Side-chain replacements in a minibinder against YjgA

The starting design is a 67-residue minibinder whose two helices lie against a largely helical surface of the Methanobrevibacter ribosome biogenesis factor YjgA.

Target: MYYTDKINEYDDWISKSQKKRDSKKLNVFAEQIVDLRDNEFERIDFGEADFLKDELICAKKFKKNSQFEPFRRQMLHIERLLRSCDETLVSHLEEQVNFTISKKLANNTKFHRLEQLRNSLLTSDDYMQIVNKLSYSNESVDKNKLRQLIVKARDNKKTGNVNYSTELFRYLRDNILNDEAVKELLK

Starting binder: SEEEEKEIERAILEREARRLRIEILFLVALFREAAMAGNDRAAEIIEQEYERAMRKLREIRKMLRNQ

Predicted structure:
Amino acid sequence: MYYTDKINEYDDWISKSQKKRDSKKLNVFAEQIVDLRDNEFERIDFGEADFLKDELICAKKFKKNSQFEPFRRQMLHIERLLRSCDETLVSHLEEQVNFTISKKLANNTKFHRLEQLRNSLLTSDDYMQIVNKLSYSNESVDKNKLRQLIVKARDNKKTGNVNYSTELFRYLRDNILNDEAVKELLK
Amino acid sequence: SEEEEKEIERAILEREARRLRIEILFLVALFREAAMAGNDRAAEIIEQEYERAMRKLREIRKMLRNQ
Repeated sequence: MYYTDKINEYDDWISKSQKKRDSKKLNVFAEQIVDLRDNEFERIDFGEADFLKDELICAKKFKKNSQFEPFRRQMLHIERLLRSCDETLVSHLEEQVNFTISKKLANNTKFHRLEQLRNSLLTSDDYMQIVNKLSYSNESVDKNKLRQLIVKARDNKKTGNVNYSTELFRYLRDNILNDEAVKELLK
Repeated sequence: SEEEEKEIERAILEREARRLRIEILFLVALFREAAMAGNDRAAEIIEQEYERAMRKLREIRKMLRNQ
């Protein structure tokens, strides 16, 4: 039952994906791959297309070295290769890149929530209520340490020194592992 | 015949590879939905399933290469 519905959706998706690939700008897709961090790029499974991986590595080097004209020519070459590649290979690469980009965006969203939390801790009259809730939902959080960081960061705000505000953020990042609890606190 | 047996084995592996590519496609879409909704627990579970499916697919491609 569930797989039957998914197979029908897959066949429809393949038809739409082929049409999308035929009409889309493959230079945008190729540049998304080139802009991945080295550790993200190395995790992409190119299957049997080691030649494509090698061409992308060349493009990454040209871009890193600010070699504009070779980079431009290399990207046009990669676009042509992608257009000639097997549909299954390109689709598989696209899904891996899509996953990587989605994960990066999710991490950026968590980062912004932690910034909001820090700002609430620095501005709220009743910040100890927030501290208590954080400590309850995150065993890594030491109430006394967190209180000390908040007090120091609030004093920094008066003097214009940002060192303790940055230290407070790092503490939150490293010790608050439950992003759902943060979202509940920021409602 | 031995040729028929090899063809059947290859067909089974190719069908499983296709099934895994379908699974990966849906896992990527589900991951995006969970991540955009801020459902971090679902996103983590989906990521684990994605990594498992990717490992299995790589194993099947190795088997197909060794045919």

The binder's Val28, Phe31, Glu47 and Tyr50 gather around target Phe99. Its first helix also meets target Tyr10 and Trp13, while its second reaches target Arg43 and Asp45. All structures and outcomes here are computed, and none is measured. Replacements are always in the binder, and each design is compared with its parent, the best design so far.

Design 1 is p.Asn39Trp + p.Met54His. Loop residue Asn39 grazes target Glu180, and Met54 rests on target His92 and Gln96. The predicted outcome is a large loss. The model cannot place the variant reliably. A bulky ring in the loop or a polar ring replacing flexible methionine could be responsible.

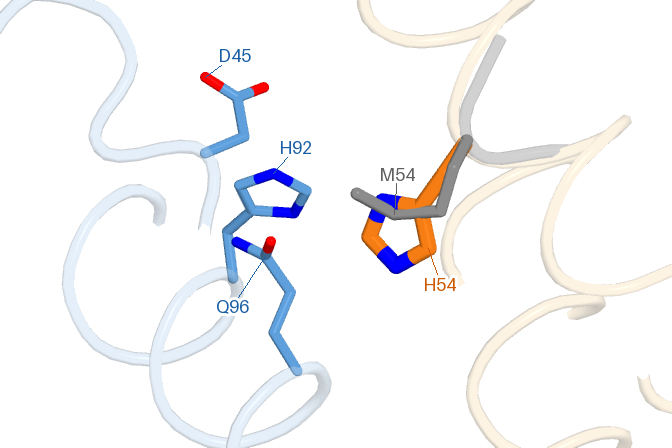
The p.Met54His replacement near target Asp45, His92 and Gln96, with the old side chain gray, the new one orange and target residues blue. In every panel, a dashed line is a polar contact in that particular model; the text goes by what most predictions agree on, which may be fewer bonds.

Design 2 is p.Phe26Glu + p.Phe31Asn + p.Glu47Ala. Phe26 lies on target Lys6 and Glu9, and Phe31 on target Phe99, Ser102 and Lys103. Glu47 touches target Phe99 and forms a salt bridge with Lys103. In the model, this variant performs far worse than the parent. No dependable binding position emerges, plausibly because polar groups replace nonpolar rings.

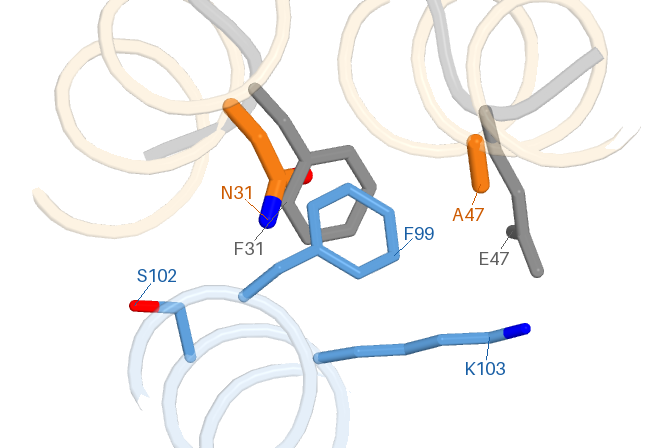
The p.Phe31Asn and p.Glu47Ala replacements beside target Phe99, Ser102 and Lys103.

Design 3 is p.Gly38Asn + p.Glu47Phe. Gly38, in the loop, brushes target Glu180 and Lys183, while Glu47 pairs with target Lys103. The variant loses heavily on predicted affinity. Its placement is uncertain. The turn may need glycine's flexibility, or phenylalanine may crowd the interface.

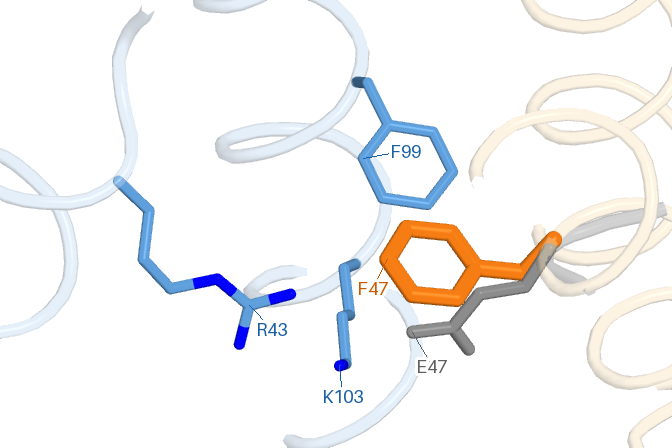
The p.Glu47Phe replacement, overlaid on the parent's pose, with target Arg43, Phe99 and Lys103.

Design 4 is p.Ala35Val + p.Arg61His. Ala35 scarcely reaches target Ala106, and Arg61 forms a salt bridge with target Asp45. Predicted binding is up. Val35 packs against target Leu105 and Ala106, while His61 hydrogen-bonds to target Asp45 and lies against Gly47. Elsewhere, binder Arg10 pairs with target Glu48. A closer fit at either replaced position could explain the gain, and this design becomes the parent.

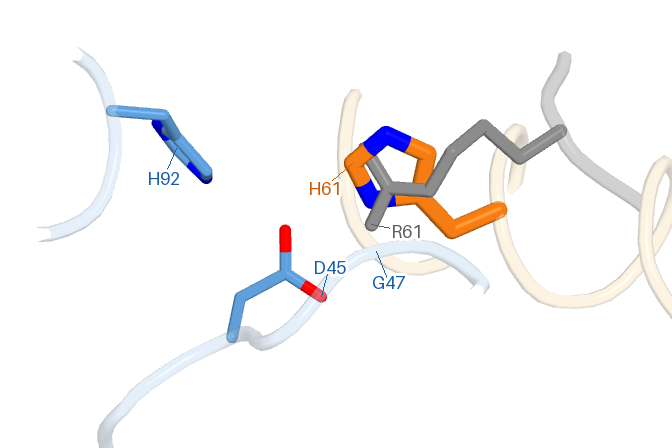
The p.Arg61His replacement with target Asp45, Gly47 and His92.

Design 5 is p.Arg10Tyr + p.Arg58Asp. Arg10 pairs with target Glu48, while Arg58 hydrogen-bonds to the backbone of target Arg43 and rests on Asp45. The computed result is a loss. Neither new residue keeps a steady contact, and binder Leu64 and Arg65 stop packing on target Glu48. Removing positive charges and adding a negative one probably suits this acidic loop poorly. The parent stands.

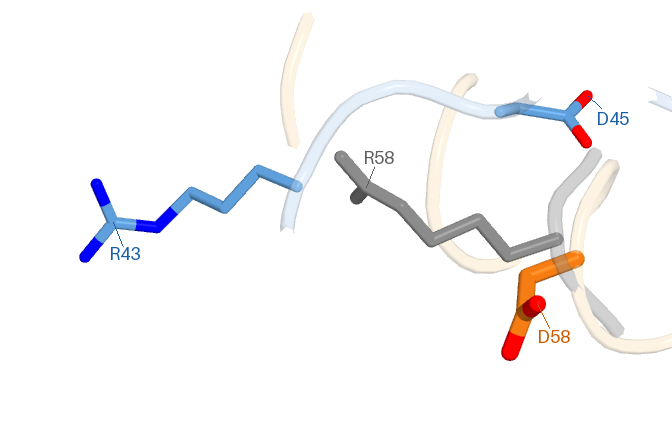
The p.Arg58Asp replacement beside target Arg43 and Asp45.

Design 6 is p.Arg32Ser + p.Tyr50Phe + p.Arg58His. Arg32 skims target Ser102, Tyr50 sits on target Phe99, and Arg58 reaches target Arg43 and Asp45. This variant is predicted to perform much worse than the parent. Ser32 and Phe50 keep similar contacts, but His58 lacks the backbone hydrogen bond, and binder Val35 leaves target Leu105. Arginine's reach at position 58 may matter, although the other replacements could contribute.

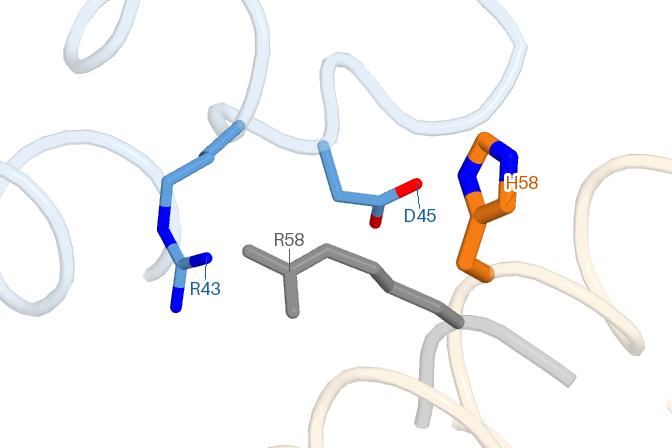
The p.Arg58His replacement beside target Arg43 and Asp45.

Design 7 is p.Arg21Tyr + p.Asp40Arg + p.Leu57Val. Arg21 packs on target His92, Asp40 sits near the like charges of target Asp179 and Glu180, and Leu57 grazes target Asp45 and His92. The variant wins on predicted affinity. Tyr21 covers target Thr88 and His92, while Val57 remains marginal. Arg40 hydrogen-bonds to target His112 and forms a salt bridge with Glu115. Nearby, binder Met36 and Ala37 gain backbone hydrogen bonds to target Arg173 and Arg118, respectively. Exchanging repulsion for attraction is a likely contributor, and all three replacements pass into the new parent.

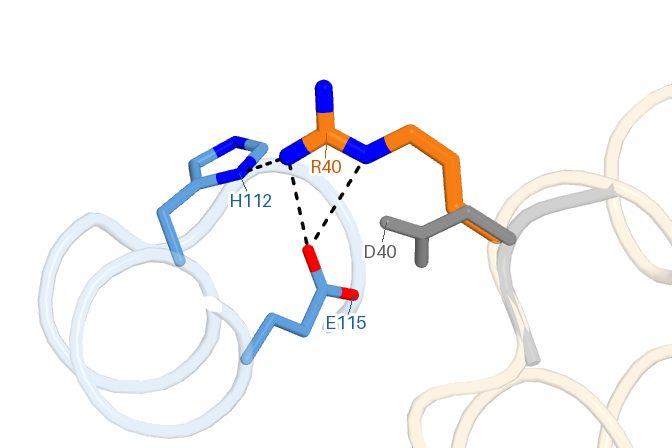
The p.Asp40Arg replacement with target His112 and Glu115, the old binder overlaid on the new pose.

Design 8 is p.Glu14Lys + p.Arg18Leu + p.Ala43Ile. Glu14 lies near the like charge of target Glu48, Arg18 now only brushes target Tyr10, and Ala43 has no steady partner. Computed binding is flat. Lys14 hardly reaches target Glu48, Leu18 rests on target Thr88, and Ile43 finds no partner. These positions appear peripheral, and the parent is kept.

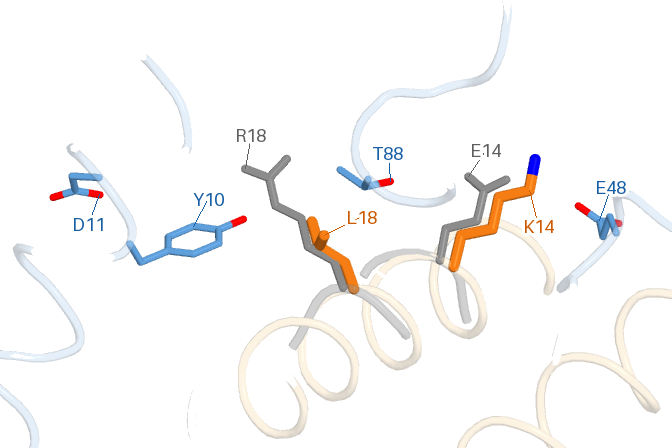
The p.Arg18Leu and p.Glu14Lys replacements with target Tyr10, Asp11, Glu48 and Thr88.

Design 9 is p.Glu7Ala + p.Leu25Ala + p.Asn66Leu. Of the old residues, only Leu25 holds steady contacts, with target Trp13 and Glu95. The predicted outcome is a wash. Ala25 keeps target Glu95 but loses Trp13, suggesting that this tryptophan contributes little. The other positions stay clear of the target, and nothing is carried forward.

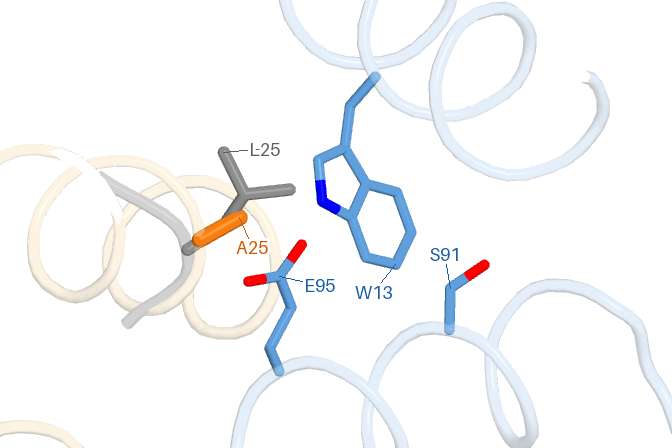
The p.Leu25Ala replacement with target Trp13, Ser91 and Glu95.

Design 10 is p.Arg40Glu + p.His61Asp. Arg40 engages target His112 and Glu115, and His61 hydrogen-bonds to target Asp45. The modelled variant performs worse than the parent. Glu40 finds target Lys110 but also approaches Asp179, while Asp61 faces target Asp45. The backbone hydrogen bonds of binder Met36 and Ala37 disappear. Charge repulsion at either site is a reasonable explanation.

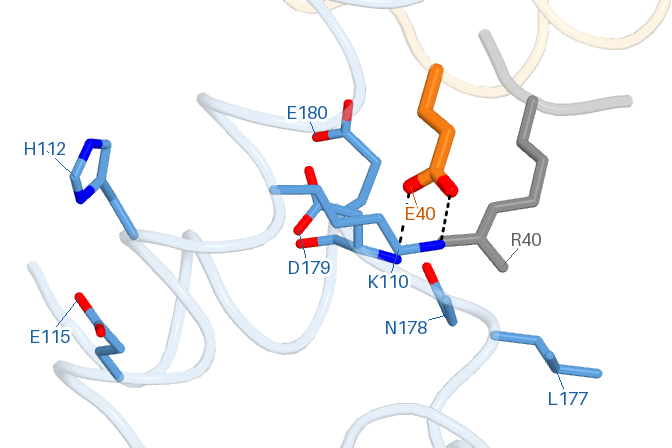
The p.Arg40Glu replacement with target Lys110, His112, Glu115 and Leu177 through Glu180.

Design 11 is p.Arg18Gln + p.Glu47Pro + p.Arg65Met. Arg18 grazes target Tyr10, and Glu47 meets target Phe99 and Lys103. Arg65 hydrogen-bonds to the backbone of target Gly47 and pairs with Asp50. The variant loses by a wide margin on predicted affinity. The binder sits differently, with Gln18 at target Asn107, Pro47 on target Tyr3, and Met65 brushing target Glu42 and Arg43. Proline may distort the second helix, and methionine cannot supply arginine's salt bridge.

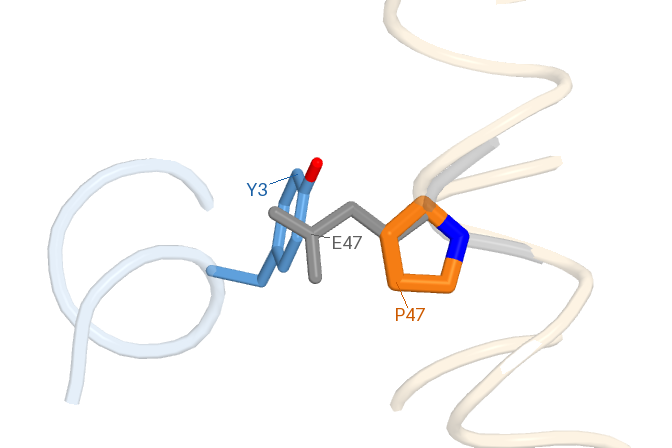
The p.Glu47Pro replacement with target Tyr3, the old binder overlaid on the new pose.

Design 12 is p.Arg18Phe + p.Phe31Leu + p.Tyr50Asp. Arg18 lies at the edge of target Tyr10, while Phe31 and Tyr50 both press on target Phe99. Predicted binding is sharply down. The model settles on no trustworthy arrangement. Removing both aromatic neighbors of target Phe99 is the likeliest cause.

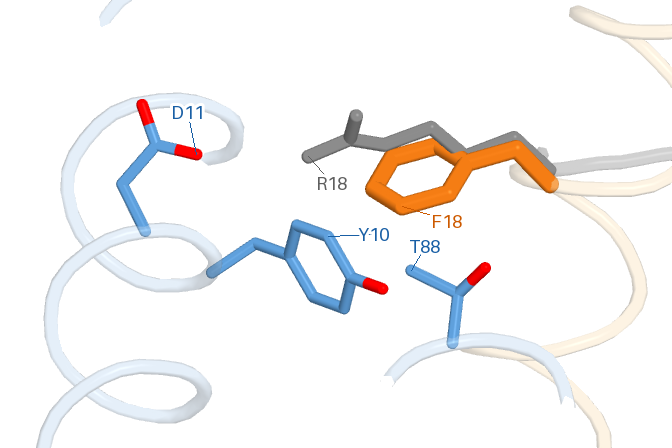
The p.Arg18Phe replacement, overlaid on the parent's pose, with target Tyr10, Asp11 and Thr88.

Design 13 is p.Ile22Gly + p.Leu25Ala + p.Glu47Ala. Ile22 rests on target Tyr10, Leu25 on target Trp13 and Glu95, and Glu47 on target Phe99 and Lys103. The computed result is little change, so the parent stays. Gly22 loses its contact, Ala25 retains target Glu95, and Ala47 still touches target Phe99. The salt bridge to target Lys103 thus seems dispensable, which points to the phenylalanine replacements as the trouble in design 2.

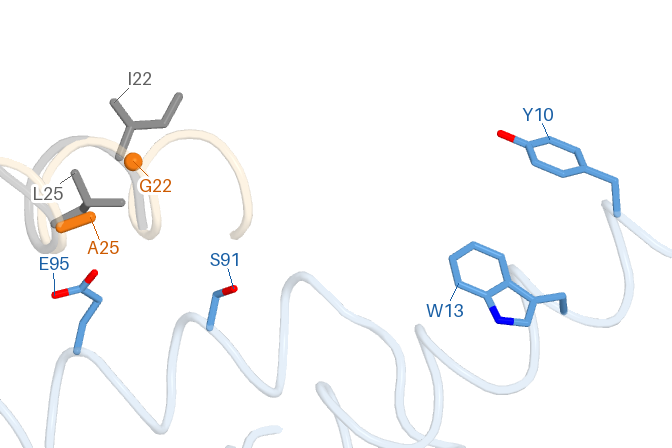
The p.Leu25Ala and p.Ile22Gly replacements with target Tyr10, Trp13, Ser91 and Glu95.

Design 14 is p.Arg32Lys + p.Ala43Ile. Arg32 skims target Ser102, and Ala43 makes no lasting contact. The variant is predicted to perform on par with the parent. Lys32 brushes target Asn98 and Ser102, and Ile43 just reaches target Ala106 and Glu115. Such glancing contacts probably add little, and neither replacement is kept.

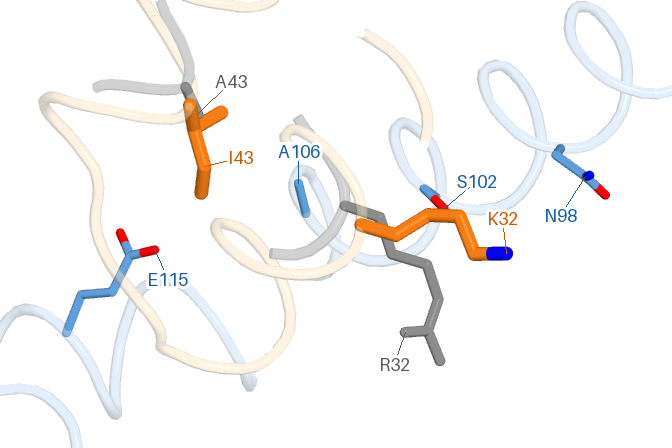
The p.Arg32Lys and p.Ala43Ile replacements with target Asn98, Ser102, Ala106 and Glu115.

Design 15 is p.Val28Ile + p.Phe31Leu + p.Ala37Leu. Val28 fits against target Glu95, Asn98 and Phe99, with Phe31 alongside. Ala37 touches target Thr166 and makes a backbone hydrogen bond to Arg118. The variant loses heavily on predicted affinity. It cannot be positioned with confidence. Every design lacking Phe31 has fared this way, which suggests that the ring matters, though larger side chains at positions 28 and 37 might also clash.

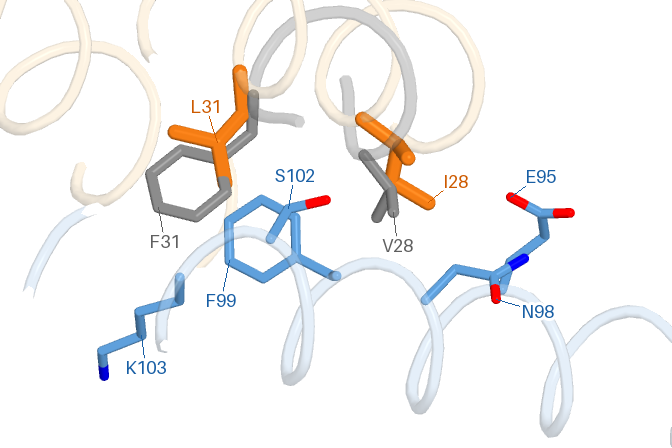
The p.Phe31Leu and p.Val28Ile replacements with target Glu95, Asn98, Phe99, Ser102 and Lys103.

Design 16 is p.Ile22Thr + p.Glu33Ala. Ile22 lies on target Tyr10, and Glu33 grazes target Arg170. Predicted binding is flat, and the parent remains. Neither new residue holds a contact, binder Leu25 leaves target Trp13, and binder Met36 loses its hydrogen bond to target Arg173. Target Tyr10 and Trp13 again appear to offer little.

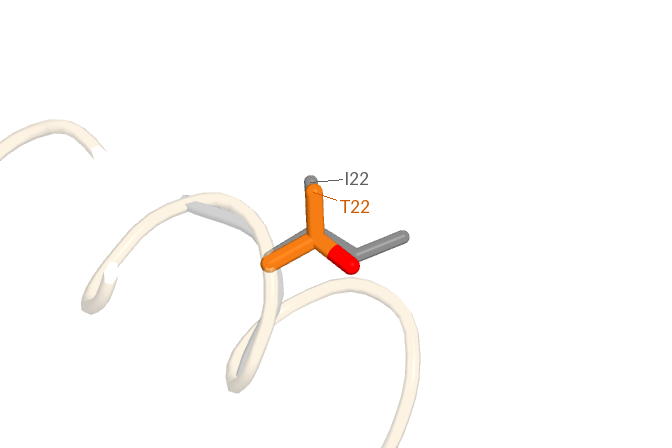
The p.Ile22Thr replacement, with the old binder overlaid on the new pose and no target residue close enough to draw.

Design 17 is p.Arg40Lys + p.Arg65Lys. Arg40 engages target His112 and Glu115, and Arg65 engages target Gly47 and Asp50. The predicted outcome is a wash, so neither replacement is adopted. Lys65 preserves arginine's interactions and also rests on target Glu48. Lys40 only brushes target Glu115, and binder Ala37 loses its hydrogen bond to target Arg118. Positive charge at position 40 may therefore matter more than exact geometry.

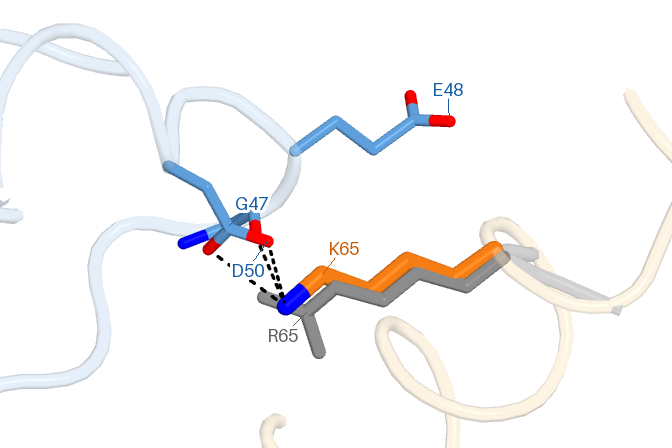
The p.Arg65Lys replacement with target Gly47, Glu48 and Asp50.

The best design overall is design 7, which carries p.Arg21Tyr + p.Ala35Val + p.Asp40Arg + p.Leu57Val + p.Arg61His. It is predicted to bind better than the start, with a confidently modelled interface.

Final binder: SEEEEKEIERAILEREARRLYIEILFLVALFREAVMAGNRRAAEIIEQEYERAMRKVREIHKMLRNQ

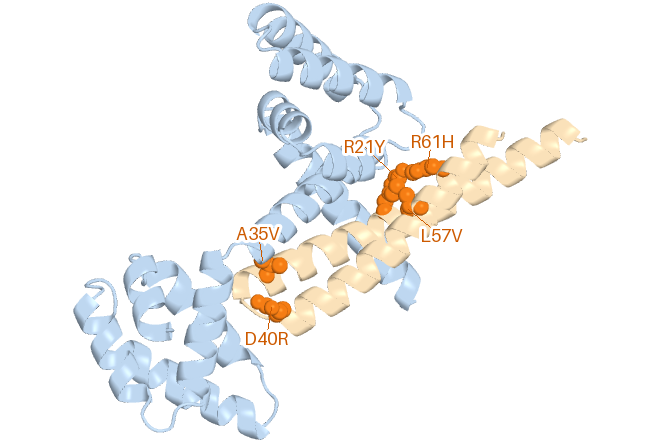
The whole final complex, with the target pale blue, the binder pale orange and side chains that differ from the start as orange spheres.

Because replacements came in groups, individual roles remain inferences. The predictions favor a nonpolar cluster around target Phe99, built from binder Val28, Phe31 and Tyr50 and extended by Val35 toward target Leu105 and Ala106. Binder Tyr21 and Met54 cover target His92. On one side of this center, the favored designs place arginine or lysine at position 40, near target Glu115. On the other, they meet the acidic stretch from target Asp45 to Asp50 with Arg10, Arg58, a hydrogen-bonding His61, and arginine or lysine at position 65.

Binder positions 14, 22, 25 and 43 appear tolerant, and position 47 accepts alanine. The predictions argue against losing Phe31, placing acids at positions 40, 50, 58 or 61, putting proline or a bulky ring at position 47, and enlarging residues 37 to 39 around the turn.